User: How does this antibody Fv sit on KmtR, an HTH-type transcriptional regulator from an unclassified Streptomyces?

Target sequence, possibly a single domain: MFALLADSTRLHLLWLLAQEEADVGTLSELCAASRTGVSQHLAKLRLAGLVDTRREGRHVVYRLTDGHLRRLVIEALSHADHRVTGAAAHD

Starting design: VH: EVQLVQSGAEVKKPGASVKVSCKASGFTDDDYYTHWVRQRPGQGLEWIGWIEEDDGDTMFDPKFQGKARITVDASISTAYLELSRLRSDDTAVYYCSRPRPRYWGQGTLVTVSS VL: AVVMTQTPLSLPVTLGQPASISCKSSQSLQEFFGIASLNWFQQRPGQSPKRLIYLALVRLSGVPDRFSGSGSGTDFTLKISRVEAEDLGVYYCWQWFGTLGTFGQGTKLEIK

Modelled complex:
């Protein structure tokens, strides 16, 4: 789990998918990353059971596997932010 | 196809309770949240609360704490909103929405009148 | 709790002209990767709400490109570049960060 979250692009992808399901093209644009790179990260996340897919027409749409993962991703981001900006966590 | 179908309109007297259902179809059992939202006549949307369907965890806007209860019966893919001690200002259309929210039910009119 | 304040509450428009709707939060919304979790919904008369924008700026599939969102921190804007008749209705901002959710009061877009 933590090893997968250590990559900033994978963490960014998880944050985006916590907000709404999306295809690779949308995720590539939002991350400002190549479609190939995004696809490779999504493959790792899918193999780890953190995302799953469905087909919508000719597009593959990715989503988080459950709402508990969404909360975990938000907590992981908040924890990382707290360690960097310590004073903000007290507001 | 993804659908949320709500129970029909209700007419209640002040002091009564009402239970509105929201049946989901086309969703997977790993879908996360059902939100409930109220809209009183001529007014805006008011968020009531959510239930996370896999563990039954709930969260409510403070003004609905103790007034609203949200439950789920996973065996029939149905979430419920229960409102107690109804007053005339509880007259509204009540919506369910899933998962974040994206898909909305058709709304259920609850009328509270003497 | 976060309070979301929309202005204006009523926005008379002429078809074909631009429209702009403001949403201000009572406190800075949490941002990750420079993006706040702020949503815009549309409710046409007699219909259930429909989500248009998420992450302040991302259109959902099927939403016309005349809609755009912007903003960060406490100040967010929904713009319609050229209003069409089907755009009439009420627009809501919505924030939800995994706990409490809050709608703005709504902005009614109507013909002058």
């Amino acid at each position: 789990m933590f090893a997968l979250l250590a990559d900033s692009t994978r963490l960014h992808l998880l944050w985006l998918l916590a907000q709404e399901e999306a295809d690779v093209g949308t995720l590539s644009e939002l991350c400002a990353a190549s479609r190939t790179g995004v696809s490779q990260h999504l493959a790792k996340l899918r193999l780890a059971g953190l995302v799953d897919t469905r087909r919508e027409g000719r597009h593959v749409v990715y989503r988080l596997t459950d709402g508990h993962l969404r909360r975990l991703v938000i907590e992981a981001l908040s924890h990382a932010d707290h360690r960097v900006t310590g004073a903000a966590a007290h507001d | 196809e993804v659908q949320l179908v709500q129970s029909g309109a209700e007419v209640k007297k002040p002091g009564a309770s009402v239970k509105v259902s929201c049946k989901a179809s086309g969703f997977t059992d790993d879908d996360y949240y059902t939100h409930w939202v109220r809209q009183r006549p001529g007014q805006g949307l008011e968020w009531i609360g959510w239930i996370e369907e896999d563990d039954g965890d709930t969260m409510f806007d403070p003004k609905f704490q103790g007034k609203a209860r949200i439950t789920v019966d996973a065996s029939i893919s149905t979430a419920y909103l229960e409102l107690s001690r109804l007053r005339s200002d509880d007259t509204a259309v009540y919506y369910c929405s899933r998962p974040r929210p994206r898909y909305w039910g058709q709304g259920t009119l609850v009328t509270v009148s003497s | 709790a976060v309070v979301m304040t929309q202005t204006p509450l009523s926005l008379p428009v002429t078809l074909g002209q631009p429209a702009s709707i403001s949403c201000k939060s009572s406190q800075s919304l949490q941002e990750f990767f420079g993006i706040a979790s702020l949503n815009w919904f549309q409710q046409r008369p007699g219909q259930s709400p429909k989500r248009l924008i998420y992450l302040a700026l991302v259109r959902l599939s099927g939403v016309p490109d005349r809609f755009s969102g912007s903003g960060s921190g406490t100040d967010f804007t929904l713009k319609i570049s050229r209003v069409e008749a089907e755009d009439l209705g009420v627009y809501y901002c919505w924030q939800w960060f995994g706990t409490l959710g809050t709608f703005g009061q709504g902005t009614k877009l109507e013909i002058k």

Expert: Light-chain Phe32, Phe33, Leu55 and Phe97 gather around the target's Trp15, on a helical face that includes Ile74 and Leu77. Acidic heavy-chain loops pair with target Arg63 and Arg71, while heavy-chain Arg102 and light-chain Arg51 meet target Glu20. Numbering runs sequentially along each chain. Every structure and outcome here is a computed prediction, not an experimental measurement.

User: Round 1 combines heavy-chain Y32Q with light-chain F32Y/S37T. What happens?

Expert: Predicted binding is about the same, so the parent sequence stays. Heavy-chain Gln32 loses the hydrogen bond to the target's Leu64 backbone, and light-chain Thr37 loses the one to target Gln19. Light-chain Tyr32 still lies against target Trp15 and Leu77 and adds a hydrogen bond to the Ser78 backbone, so gains and losses may offset each other.

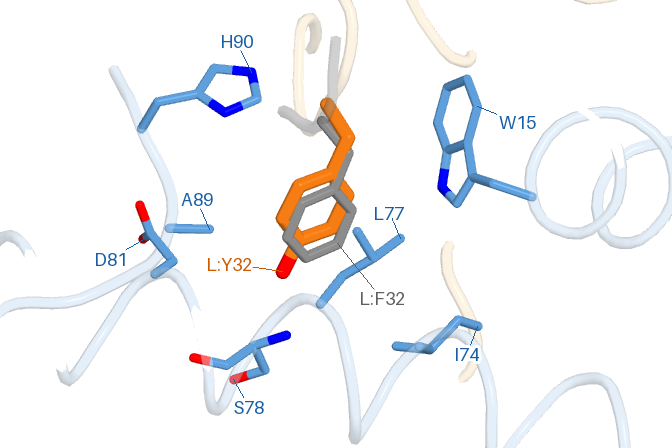
Light-chain F32Y near target Trp15, Leu77 and Ser78, with the old side chain gray, the new one orange and the target blue. Dashes in these pictures mark polar contacts in a single prediction; the text follows the consensus of the predictions, so the two can differ.

User: And heavy-chain D57R/P99Q in round 2?

Expert: No real change in binding is expected, and neither mutation is kept. Heavy-chain Arg57 trades a salt bridge with target Arg71 for contact between like charges, which suggests that bridge is dispensable. Heavy-chain position 99 has no stable contact either way.

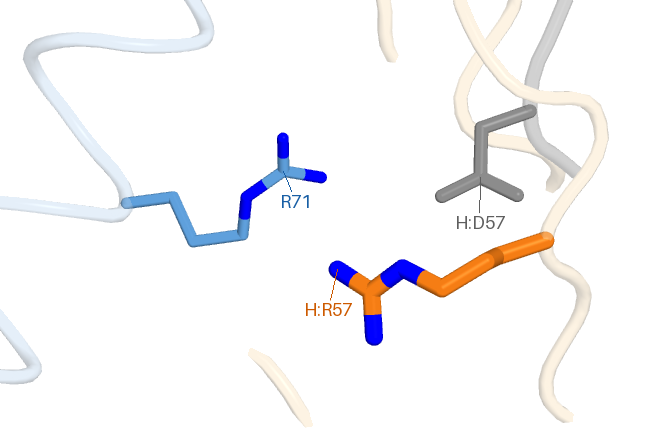
Heavy-chain D57R beside target Arg71.

User: What does light-chain I35T do in round 3?

Expert: It is predicted to bind more tightly and becomes the parent sequence. In CDR-L1, Ile35 only grazes target Trp15, whereas threonine hydrogen-bonds to it. The light-chain Phe32 backbone also gains a hydrogen bond to Trp15, and light-chain Arg51 gains one to the target's Gln19 backbone. Tryptophan has a polar NH in its otherwise greasy ring system, which probably explains why a small hydroxyl side chain suits this spot.

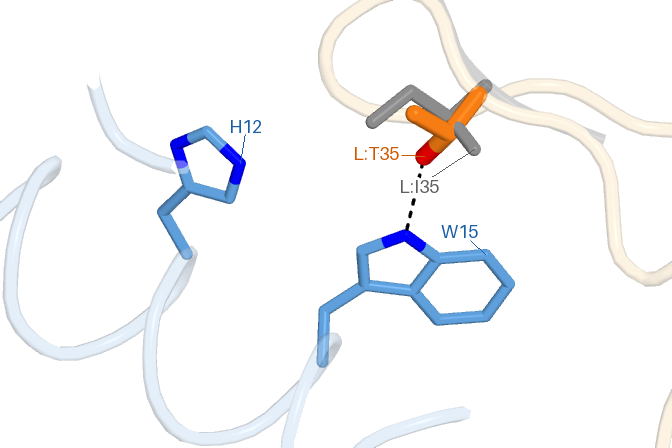
Light-chain I35T with target His12 and Trp15.

User: Round 4 tries heavy-chain Y33K/D54G. How does it compare?

Expert: Expected binding holds level, and the parent sequence is unchanged. Heavy-chain Lys33 gives up the tyrosine's contact with target Gly67, while Gly54 removes a negative charge near target Asp66. The relief may balance the lost packing, or neither may matter much.

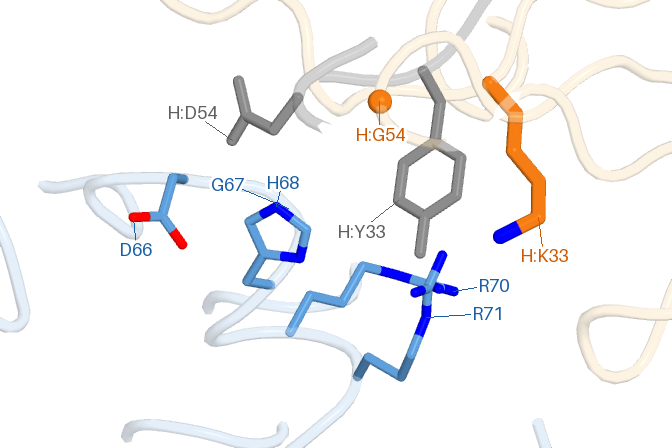
Heavy-chain Y33K/D54G near target Asp66, Gly67 and His68.

User: What about round 5, heavy-chain R100K with light-chain F32G?

Expert: This is expected to be a much weaker binder and is dropped. In the parent sequence, heavy-chain Arg100 touches target Gln19 and forms a salt bridge with Glu20, but lysine ends up against the like-charged target Arg70. Light-chain Gly32 keeps its backbone hydrogen bond to Trp15 yet has no ring to cover target Trp15, Leu77 and Ser78. Either change could be costly.

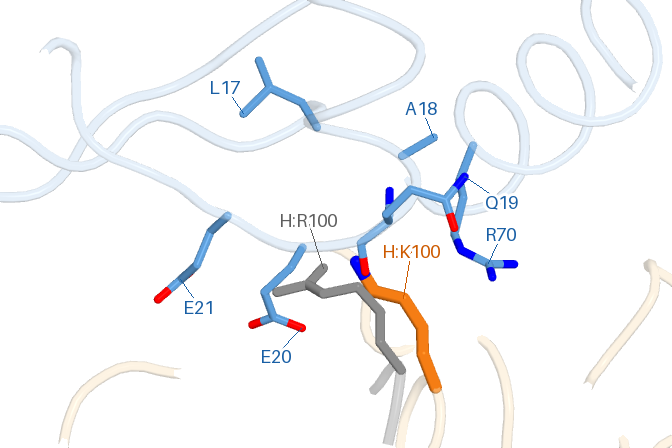
Heavy-chain R100K among target Gln19, Glu20 and Arg70.

User: Round 6 pairs heavy-chain Y33W with light-chain F33W. What is the result?

Expert: The design is predicted to bind more weakly, so both are set aside. Heavy-chain Trp33 contacts target Arg71 instead of Gly67. Light-chain Trp33 retains target Leu11, His12, Trp15 and Leu77, but neighboring Phe32 loses its hold on Trp15 and Leu77. The larger ring may crowd its neighbor, though the heavy-chain mutation could also contribute.

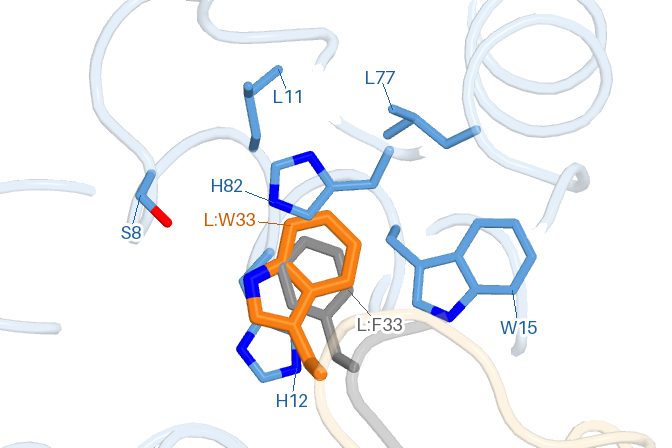
Light-chain F33W against target Leu11, His12, Trp15 and Leu77.

User: How does light-chain L55R/F97I fare in round 7?

Expert: It is predicted to bind far more weakly and is not kept. In the parent sequence, light-chain Leu55 rests on target Trp15 and Gln19, and Phe97 on Trp15 and Ile74. The variant cannot be placed reliably, so its contacts offer no explanation. Adding a charge and removing a ring around the same tryptophan is a plausible cause.

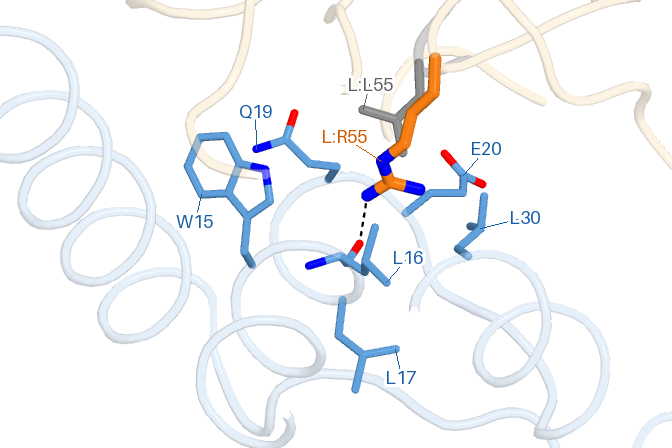
Light-chain L55R with target Trp15, Gln19 and Leu30.

User: Round 8 brings heavy-chain D29Y and light-chain F32P/T99G. What follows?

Expert: A weaker binder is expected, and the parent sequence stands. The pose shifts, and heavy-chain Tyr29 lies along target Arg63 through Asp66, where aspartate had no lasting contact. Light-chain Pro32 still touches target Trp15 and Leu77 but loses Ser78 and, lacking a backbone NH, the hydrogen bond to Trp15. Light-chain position 99 stays out of contact. The tyrosine's new contacts apparently cannot make up for the other changes.

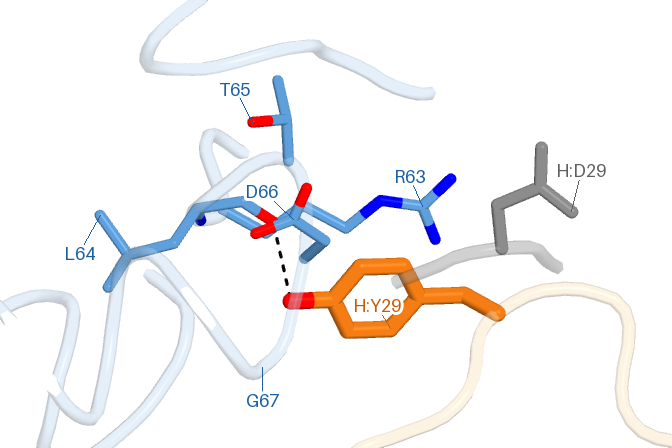
Heavy-chain D29Y along target Arg63, Leu64, Thr65 and Asp66.

User: And round 9, heavy-chain D31N/E52I?

Expert: This pair is expected to give a stronger binder, and both mutations join the parent sequence. Heavy-chain Asp31 and Glu52 make the starting design's salt bridges to target Arg63 and Arg71, but after round 3 they contribute little contact. Asn31 now rests on target Asp66 and forms a backbone-to-backbone hydrogen bond with Gly67, while Ile52 settles onto Gly67 and His68. Removing two negative charges near Asp66 and covering the exposed glycine probably allow a closer fit, though their shares cannot be separated.

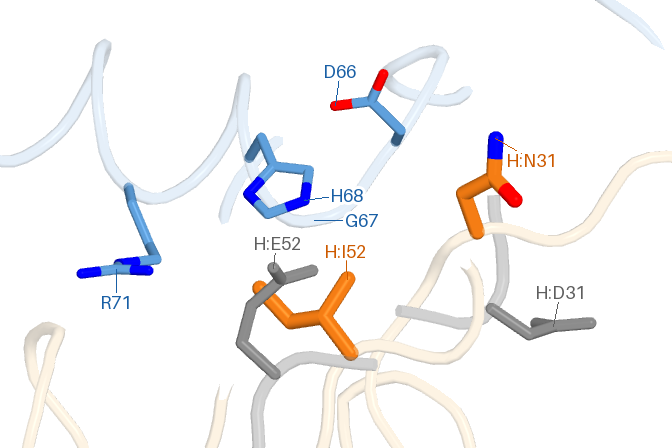
Heavy-chain D31N/E52I beside target Asp66, Gly67 and His68.

User: Round 10 is light-chain F32Y/Y54L/F97I. How does it do?

Expert: It is predicted to bind more weakly, and none of the three is kept. Light-chain Tyr32 preserves most of the phenylalanine's contacts, and it was tolerated in round 1. Leu54 keeps target Gln19 but loses Glu20. Ile97 loses target Trp15, Ile74 and a backbone hydrogen bond to Arg70. Those two smaller side chains look the likelier causes.

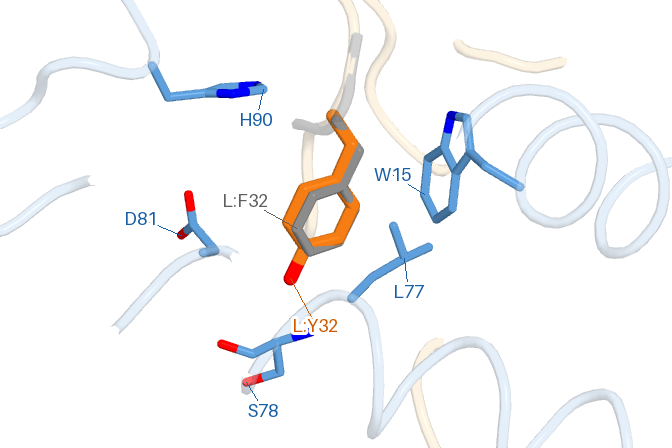
Light-chain F32Y with target Trp15, Leu77, Ser78 and Asp81.

User: What does light-chain F32P/T99G do in round 11?

Expert: The pair is expected to make a weaker binder and is discarded. Light-chain Pro32 again loses the hydrogen bond to target Trp15, along with contacts to Ser78 and Asp81. Position 99 touches the target in neither form, making proline the more obvious suspect, although glycine could loosen CDR-L3.

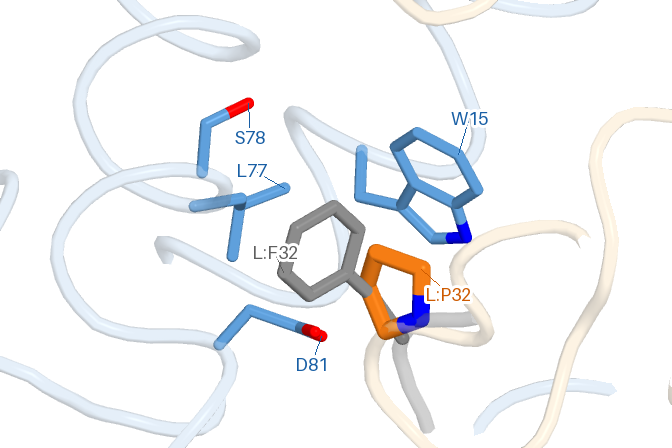
Light-chain F32P near target Trp15, Leu77, Ser78 and Asp81.

User: Round 12 has heavy-chain Y32D/D54L and light-chain F33L. What is the outcome?

Expert: A far weaker binder is expected, so the parent sequence remains. Heavy-chain Asp32 abandons the tyrosine's packing on target Leu64 through Asp66 and its hydrogen bond to the Leu64 backbone. Heavy-chain Leu54 cannot hydrogen-bond to target His68. Light-chain Leu33 keeps only target His12, losing Leu11, Trp15 and Leu77. Both chains lose contact at once, which may explain the size of the drop.

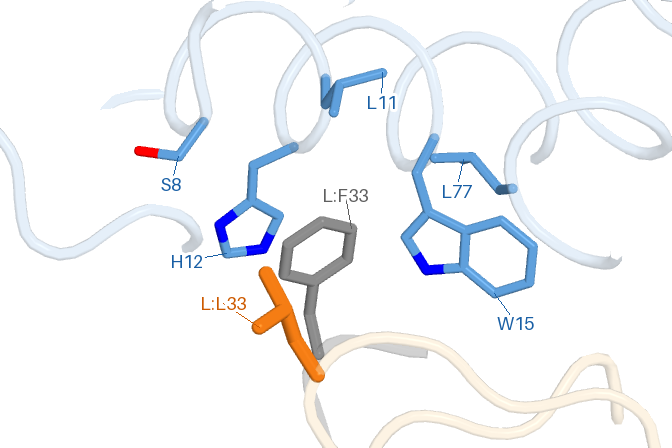
Light-chain F33L with target Leu11, His12, Trp15 and Leu77.

User: How about heavy-chain Y33G/R100W with light-chain F97M in round 13?

Expert: Together they are predicted to bind more tightly, and all three enter the parent sequence. Heavy-chain Trp100 exchanges salt bridges with target Glu20 and Glu21 for packing across Gln19, Leu64 and Arg70. Heavy-chain Gly33 loses the tyrosine's contacts with target Gly67 and Arg70, and heavy-chain Trp50 now reaches Gly67. Light-chain Met97 retains target Trp15 but loses Ile74 and the hydrogen bond to Arg70. Removing the tyrosine may make room for the new tryptophan, but no mutation can be credited alone.

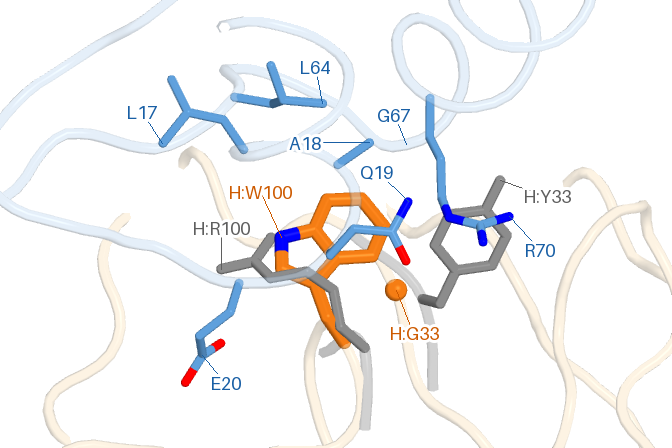
Heavy-chain Y33G/R100W near target Gln19, Leu64, Gly67 and Arg70.

User: Round 14 takes heavy-chain T28F/G33P and light-chain T99G. What happens?

Expert: The variant is expected to be a weaker binder and is not carried forward. Heavy-chain Phe28 cannot make threonine's hydrogen bond to target Arg63, and heavy-chain Tyr32 loses that arginine too. Neither heavy-chain Pro33 nor light-chain Gly99 makes a stable contact, but heavy-chain Trp50 leaves target Gly67, so altered loop shape may play a part.

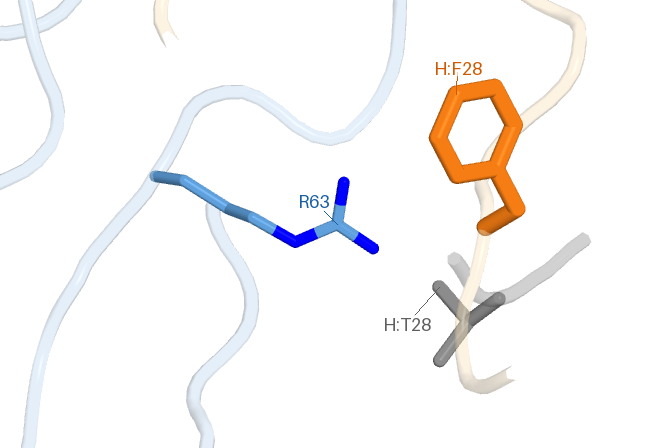
Heavy-chain T28F beside target Arg63.

User: And round 15, heavy-chain D29Y with light-chain S61F?

Expert: It is predicted to bind more weakly, leaving the parent sequence as it is. Heavy-chain Tyr29 finds no stable contact this time, and light-chain Phe61 gains one with target Glu56. Meanwhile heavy-chain Tyr32 loses target Arg63 and Thr65, suggesting an indirect disturbance of CDR-H1.

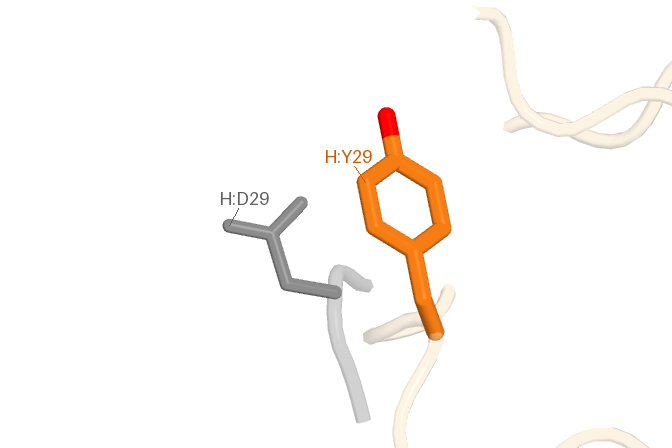
Heavy-chain D29Y, with no target residue close enough to be drawn.

User: Which design comes out best, and what does this target want?

Expert: The round 13 design, carrying heavy-chain D31N/Y33G/E52I/R100W and light-chain I35T/F97M, is predicted to bind far more tightly than the start, with a confidently modelled interface.

Final design: VH: EVQLVQSGAEVKKPGASVKVSCKASGFTDDNYGTHWVRQRPGQGLEWIGWIIEDDGDTMFDPKFQGKARITVDASISTAYLELSRLRSDDTAVYYCSRPWPRYWGQGTLVTVSS VL: AVVMTQTPLSLPVTLGQPASISCKSSQSLQEFFGTASLNWFQQRPGQSPKRLIYLALVRLSGVPDRFSGSGSGTDFTLKISRVEAEDLGVYYCWQWMGTLGTFGQGTKLEIK

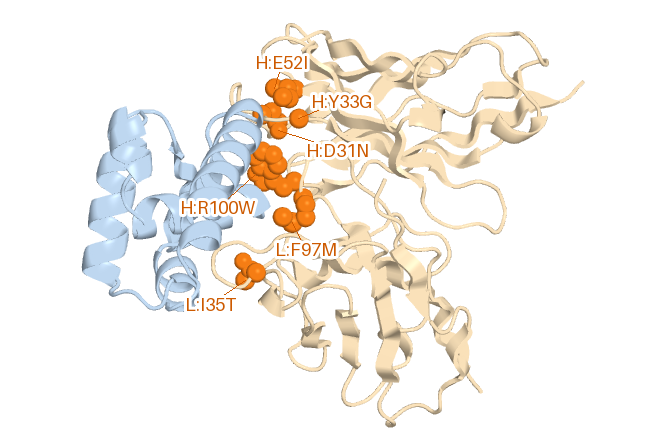
The whole final complex, with the target pale blue, the binder pale orange and side chains that differ from the start as orange spheres.

The predictions favor enclosing target Trp15 with aromatic rings at light-chain 32 and 33, nonpolar side chains such as Leu55 and Met97, and a small hydrogen-bonding partner at light-chain 35. Thr35 is the only mutation tested alone, so the other preferences are less certain.

On the heavy chain, they favor Thr28 and Tyr32 against target Arg63 and Leu64, neutral residues at 31 and 52, with isoleucine covering target Gly67 and His68, and Trp100, paired with Gly33, across target Gln19, Leu64 and Arg70. Heavy-chain Arg102 and light-chain Arg51 supply positive charge for target Glu20, while the salt bridge to Arg71 appears optional.

The predictions argue against glycine or proline at light-chain 32, leucine or tryptophan at light-chain 33, arginine at light-chain 55 and isoleucine at light-chain 97. They also disfavor bulky additions at heavy-chain 28 and 29 that may pull CDR-H1 away from target Arg63.